Biochemist: How does a small protein grip a surface that mixes greasy helix faces with aromatic loops and charged side chains? It has to bury the hydrocarbon without stranding polar groups. Here the target is a Gfo/Idh/MocA family oxidoreductase from Cytobacillus firmus, and the binder has 63 residues.

Target: MFPWHIVQLLKCLRIRYNGELGNIKKVELHLQFKQWPREWQQNDWISSREQGGFIREVAPHFIHMIHDVFGELDCVHSFVEYPEDERFCETSFSSLLTLPGGIPVLFNGIAGIGQQEHLSFKVFGDKGTLDMQNWSLLVQSTTENSGEIIKLNEPETSLPAELLKAIRGDKTLLVSFKEGHQVQKVLERILLS

Starting binder: RSEFEIFDDAGRKVAEADTEEEAQRAVARALLELLERRGDASAFFPVRVRERGKRYPFFVFVN

Backbone model:
């Protein structure tokens, strides 16, 4: 289930970050798409270079999560690959970023490959590793355990309910414009490198 | 003109706003309308926001 689960994943990350992972050593994001746009994402602008691509559509969720838990990312270097047809969005990218304290972050993505879609967000700590796979599977590993599935609770709210709160001017769990601007700065650094 | 322009999932302008607060409310209305038409926002593309003076689209996270 695409982006609504991210609220529950963020709650889990906050809880686990506070000691179970130890000192954070590295963060990695891997985005692997059989095809882009996906079969269920049929829209001309989604494939366009100017407005589309999986960097703009998928990476922001993870950048926001990183900013919320770890602090603001700084893009050090980025390689983005494009097809010859200038109308179409990226086919792959690799970016090196840093968090406060010099913690390295690697983003890596590719589309049009011979595999099923796979998304992985990993946080490597000296006491444990947390791996979020495919939006919904959360696995925690230690030196004594090669993987424990962490159960995600059902959300206590719904997307329509949060949208109504936003319309009324009430407090909402939705990402704010200020938070979105900070994410957009990182995206622009990745895409313009 | 307007500081913000809000576009639906088909790329059509559906609102304008002069402040971030107004823009956020307009985005929320556009997303709610899309949910009502489609029934499942997890399959929808995000609503887009263009901010005056920016070259790249700004988009809204749906959490």
């Amino acid at each position: 289930m695409f982006p609504w689960h991210i609220v529950q994943l963020l709650k889990c990350l906050r809880i686990r970050y506070n000691g179970e992972l130890g000192n954070i050593k590295k963060v990695e994001l891997h985005l692997q798409f059989k095809q882009w746009p996906r079969e269920w994402q049929q829209n001309d602008w989604i494939s366009s270079r100017e407005q589309g691509g999986f960097i703009r559509e998928v990476a922001p969720h993870f950048i926001h999560m990183i900013h919320d838990v770890f602090g603001e990312l700084d893009c050090v270097h980025s390689f983005v690959e494009y097809p010859e047809d200038e109308r179409f969005c990226e086919t792959s990218f690799s970016s090196l970023l840093t968090l406060p304290g010099g913690i390295p972050v690697l983003f890596n993505g590719i589309a049009g490959i011979g595999q099923q879609e796979h998304l992985s967000f990993k946080v490597f700590g000296d006491k444990g590793t947390l791996d979020m796979q495919n939006w919904s599977l959360l696995v925690q590993s230690t030196t004594e355990n090669s993987g424990e599935i962490i159960k995600l609770n059902e959300p206590e709210t719904s997307l329509p309910a949060e949208l109504l709160k936003a319309i009324r001017g009430d407090k909402t769990l939705l990402v704010s414009f200020k938070e979105g601007h900070q994410v957009q700065k990182v995206l622009e650094r990745i895409l313009l490198s | 003109r307007s500081e913000f322009e809000i576009f639906d999932d088909a790329g059509r302008k559906v609102a304008e706003a002069d402040t971030e607060e107004e823009a956020q409310r307009a985005v929320a209305r556009a997303l709610l309308e899309l949910l009502e038409r489609r029934g499942d926002a997890s399959a929808f593309f995000p609503v887009r926001v263009r901010e005056r003076g920016k070259r790249y689209p700004f988009f809204v996270f749906v959490n």

Structural biologist: All the structures and outcomes here are computed, not measured, so real binding may differ. Each step swaps binder residues in the template, the best design so far.

Biochemist: What does tyrosine in place of Leu32 do?

Structural biologist: The predicted effect is neutral, so the template stays. On the binder's first helix, leucine meets the target's Pro160, Leu163 and Leu164. Tyrosine also reaches Ile167, so the patch seems to accommodate a ring without rewarding it.

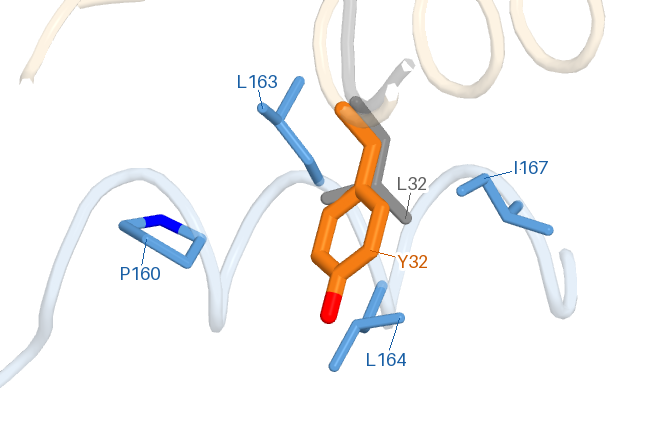
Tyrosine in place of Leu32, with the old side chain gray, the new one orange, and target Pro160, Leu163, Leu164 and Ile167 blue. Dashes in these pictures mark polar contacts in a single prediction; a bond that most other predictions lack is treated as absent in the text.

Biochemist: Glycine in place of Ala41, glutamate in place of Phe45 and histidine in place of Phe61?

Structural biologist: The predicted effect is negative. Both loop phenylalanines give up nonpolar contacts, including target Ile46 and Val175, for hydrogen bonds to target Trp45 and Glu57. The binder shifts, and its Arg48 loses a salt bridge. Hydrogen bonds may be poor compensation for burial here.

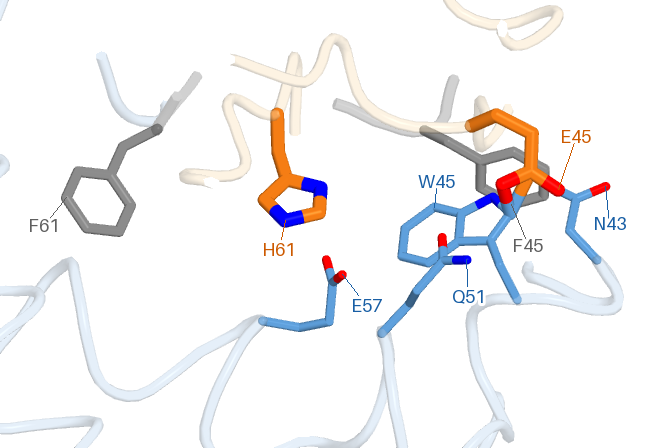
Glutamate in place of Phe45 and histidine in place of Phe61, near target Trp45 and Glu57.

Biochemist: Leucine in place of Glu20, with glutamate in place of Leu32?

Structural biologist: Strongly negative, with no reliable predicted arrangement for the complex. Burying a charge in Leu32's greasy patch is a plausible cause, but Glu20, beside target Phe177, changes too.

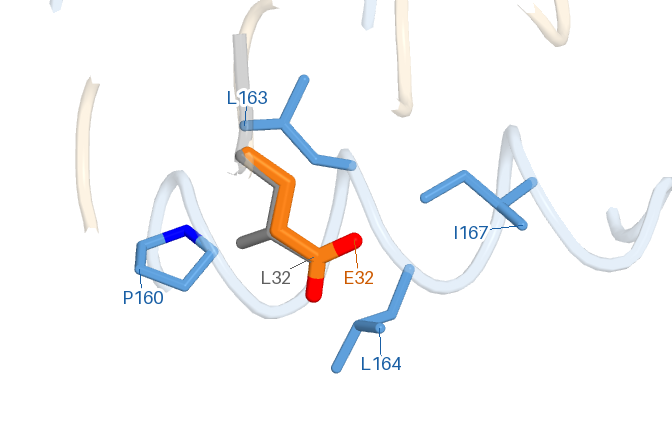
Glutamate in place of Leu32, overlaid on the earlier pose near target Leu163 and Leu164.

Biochemist: Leucine in place of Val27, methionine in place of Ala28 and isoleucine in place of Phe58?

Structural biologist: This predicts a negative effect. Methionine adds target Ala166, but isoleucine, on the fourth strand, keeps only target Phe177, losing His181 and Gln184. The flat ring may cover that surface better.

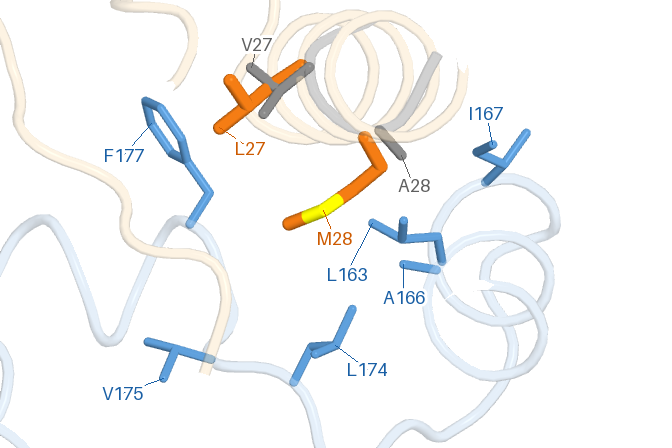
Leucine in place of Val27 and methionine in place of Ala28, near target Ala166, Ile167 and Phe177.

Biochemist: Alanine in place of Arg25, proline in place of Ala41, aspartate in place of Arg50 and tryptophan in place of Phe58?

Structural biologist: Again the prediction is negative. The binder moves, and tryptophan holds none of Phe58's contacts. Position 58 may need a particular shape, though four swaps blur the cause.

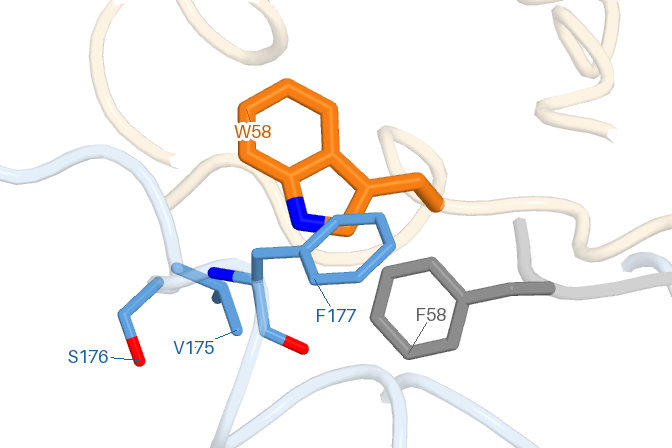
Tryptophan in place of Phe58, near target Val175 and Phe177.

Biochemist: Serine in place of Leu31 and glutamine in place of Ser42?

Structural biologist: The predicted effect is neutral. Serine still touches target Leu163, and neither residue at 42 engages the target steadily. Leucine's bulk seems dispensable here.

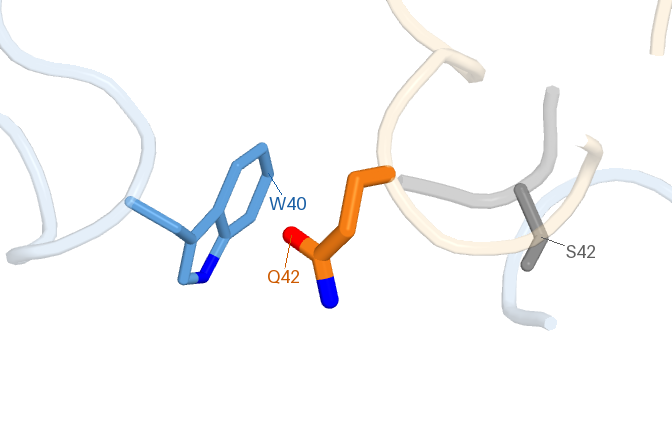
Glutamine in place of Ser42, near target Trp40.

Biochemist: Glutamate in place of Ala41 and glutamate in place of Tyr56?

Structural biologist: Neutral too, so the starting design remains the template. Glu41 only grazes the target, while loop position 56 lets go of target Glu188 and Leu192, apparently at little cost.

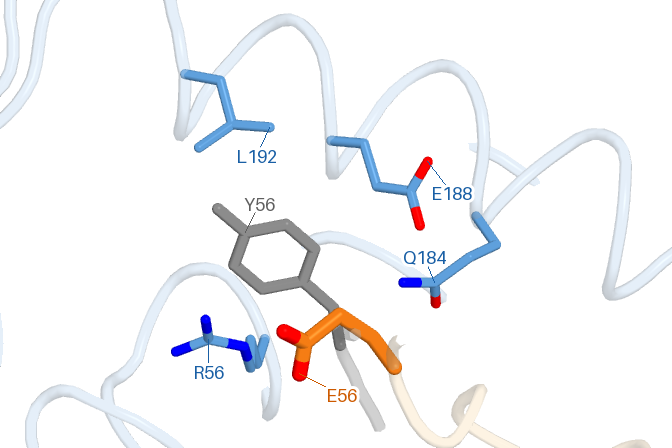
Glutamate in place of Tyr56, near target Glu188 and Leu192.

Biochemist: Glutamate in place of Arg25 and leucine in place of Phe61?

Structural biologist: The pair has a negative predicted effect. Position 25 still meets target Ile167. Leucine keeps target Pro60 and Val175 but trades Val183 for His64. It may fill the hollow less well than a ring, though the charge reversal could also matter.

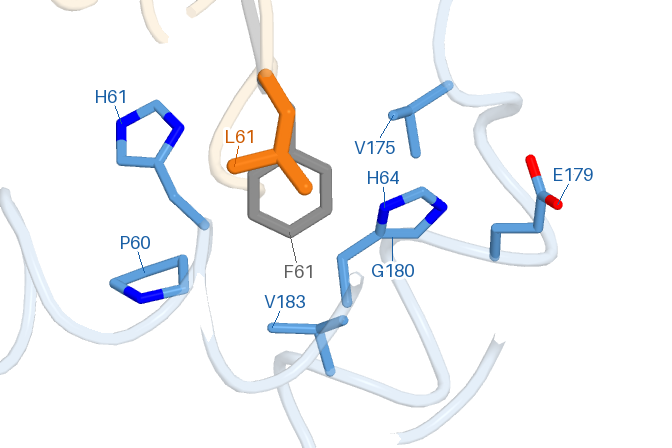
Leucine in place of Phe61, near target Pro60, His64, Val175 and Val183.

Biochemist: Glutamate in place of Ala41, leucine in place of Phe44 and proline in place of Val62?

Structural biologist: The predicted effect is positive, and this becomes the template. Previously unengaged positions 41 and 44, on the second helix, reach target Met1 and Trp135. Proline keeps target Leu159 and adds Leu174, perhaps also stiffening the binder's tail. The wider nonpolar contact probably helps.

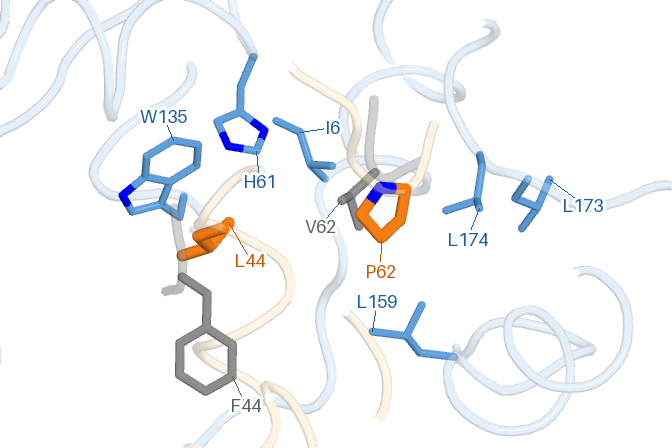
Leucine in place of Phe44 and proline in place of Val62, near target Trp135, Leu159 and Leu174.

Biochemist: Phenylalanine in place of Leu44, phenylalanine in place of Tyr56 and glutamate in place of Asn63?

Structural biologist: That is strongly negative in the prediction, although Phe44 touches more of the target than leucine does. Phe56 loses target Glu188, and terminal residue 63 loses its backbone hydrogen bond with target Leu173. That bond may help pin the tail.

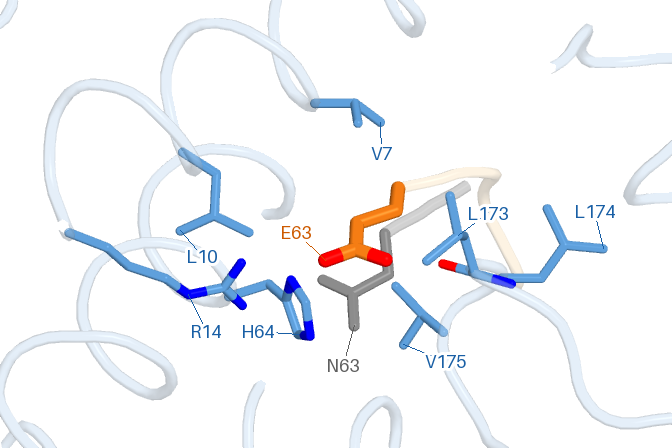
Glutamate in place of Asn63, near target His64 and Leu173.

Biochemist: Proline in place of Phe59?

Structural biologist: This single swap has a positive predicted effect and joins the template. The strand residue keeps target Pro60 and exchanges Arg56 and Leu187 for Val183 and Gln184. Binder Arg48 gains a hydrogen bond to the backbone of target Arg56. The compact ring may let the strand settle more snugly.

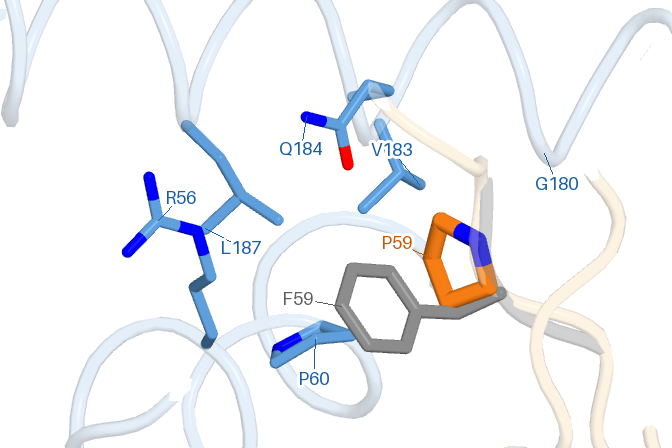
Proline in place of Phe59, near target Pro60, Val183 and Gln184.

Biochemist: Serine in place of Gln24?

Structural biologist: The predicted effect is strongly negative. Serine still touches target Phe177, but the binder shifts, its Phe45 leaves target Trp40 and Gln41, and its Arg48 loses that new bond. Glutamine's length may brace the first helix, though the local contacts don't show how.

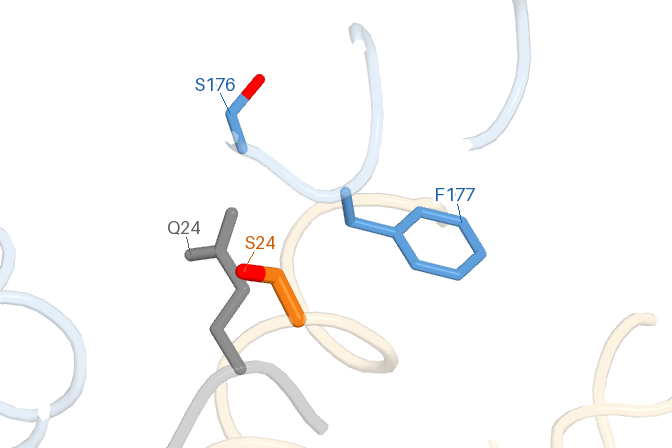
Serine in place of Gln24, near target Ser176 and Phe177.

Biochemist: Lysine in place of Pro46?

Structural biologist: Another large negative effect is predicted. Proline rests against target Pro60, whereas lysine lies against target Trp45, and binder Phe45 and Arg48 suffer the same losses as before. A rigid ring probably keeps this loop in shape.

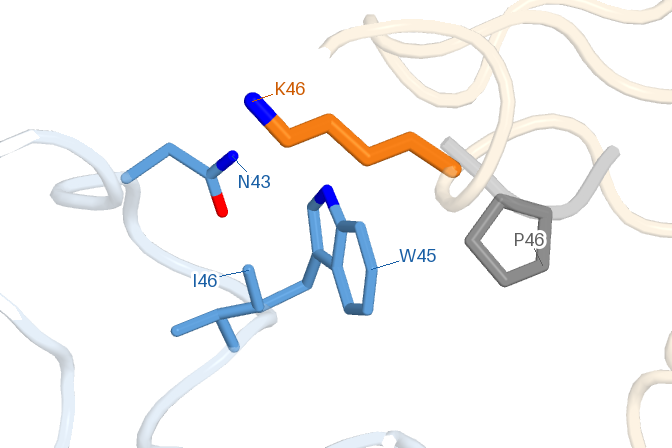
Lysine in place of Pro46, near target Trp45 and Ile46.

Biochemist: Glutamate in place of Arg29, proline in place of Glu41, isoleucine in place of Tyr56 and phenylalanine in place of Pro59?

Structural biologist: Together they come out strongly negative. The binder shifts, Pro41 disengages, and Ile56 moves to target His181. Phe59 spreads to target His61, His64 and Val175, but reverses an earlier gain. Touching more of the target evidently guarantees nothing.

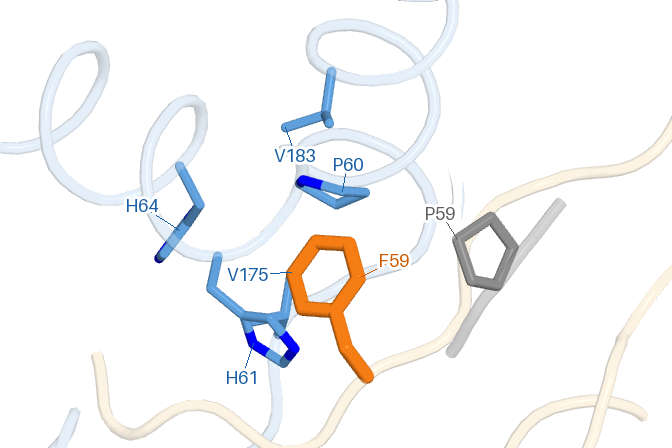
Phenylalanine in place of Pro59, near target Pro60, His61, His64 and Val175.

Biochemist: Isoleucine in place of Leu31, lysine in place of Arg38 and glycine in place of Ala43?

Structural biologist: The prediction is neutral, so none is kept. Isoleucine holds target Leu163, lysine loses target Trp40, and glycine, like alanine, only brushes it. Along the first helix, new hydrogen bonds may offset lost nonpolar contacts.

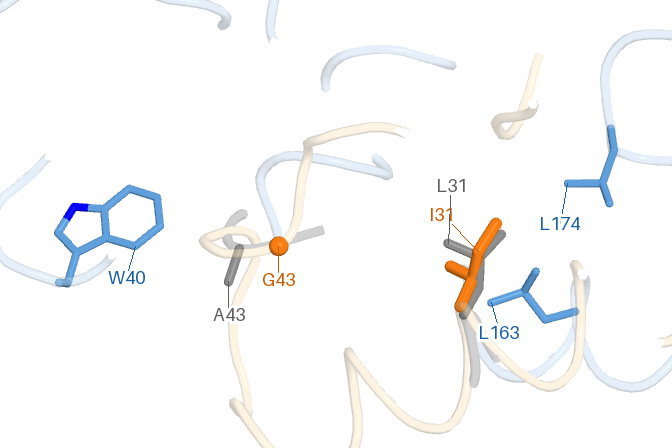
Isoleucine in place of Leu31 and glycine in place of Ala43, near target Leu163 and Trp40.

Biochemist: Glutamine in place of Arg25 and glutamate in place of Tyr56?

Structural biologist: Here the predicted effect is positive, and both enter the template. Glutamine stays against target Ile167, adds Gly169 and hydrogen-bonds to Ile167's backbone, a role that suits an amide near a helix end. Glu56 now hydrogen-bonds to target Gln51. Either could be responsible.

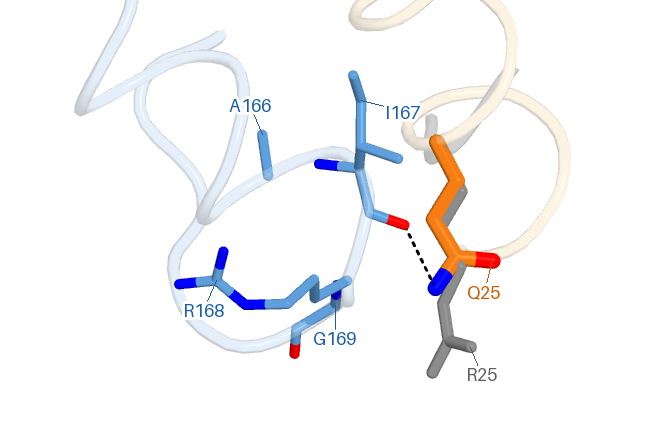
Glutamine in place of Arg25, near target Ile167 and Gly169.

Biochemist: Tyrosine in place of Phe4, glutamine in place of Arg29, arginine in place of Leu34 and histidine in place of Arg38?

Structural biologist: The set is predicted to be positive and is kept. Tyr4 and Gln29 preserve contacts with target Phe177 and Ile167, and position 34 stays unengaged. Histidine settles against target Trp40, which arginine only skims in this template, and binder Phe45 gains target Trp135. Better aromatic contact may explain it, but no swap is isolated.

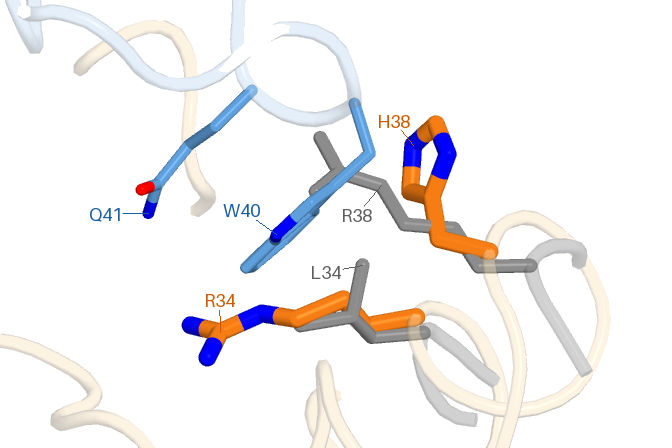
Histidine in place of Arg38 and arginine in place of Leu34, near target Trp40 and Gln41.

Biochemist: Which design is best overall?

Structural biologist: That one, with a confidently modelled interface and a large predicted gain over the start.

Final binder: RSEYEIFDDAGRKVAEADTEEEAQQAVAQALLERLERHGDESALFPVRVRERGKREPFPVFPN

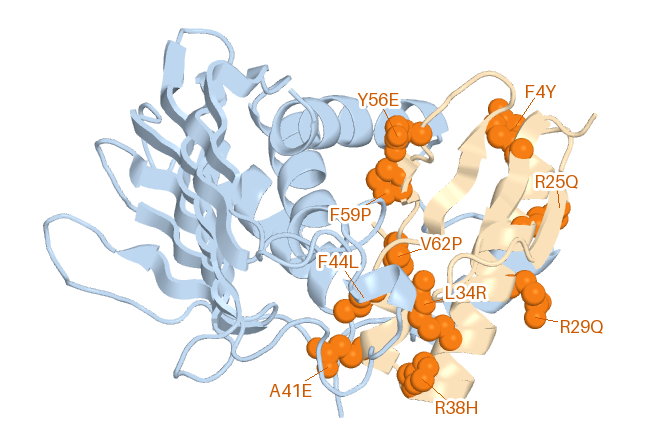
The final complex, with the target pale blue, the binder pale orange and side chains that differ from the start as orange spheres.

Biochemist: So what does this target want?

Structural biologist: The predictions favor nonpolar cover with well-placed polar links. Target Phe177 is surrounded by binder residues including Tyr4, Gln24 and Phe58. Target Leu163 and Ile167 suit leucine or tyrosine at binder position 32, while 31 is tolerant. Binder Phe45 covers the target's loop tryptophans, and Phe61 sits between target Pro60 and Val175.

Single swaps give the firmest evidence: glutamine over serine at 24, proline over lysine at 46, and proline over phenylalanine at 59. Grouped swaps support Leu44, Pro62 and His38 for nonpolar contact, and Gln25, Glu56 and Asn63 for hydrogen bonds. They also suggest avoiding a charge at 32, replacing the phenylalanines at 45, 58 or 61, or adding bulk merely to touch more surface.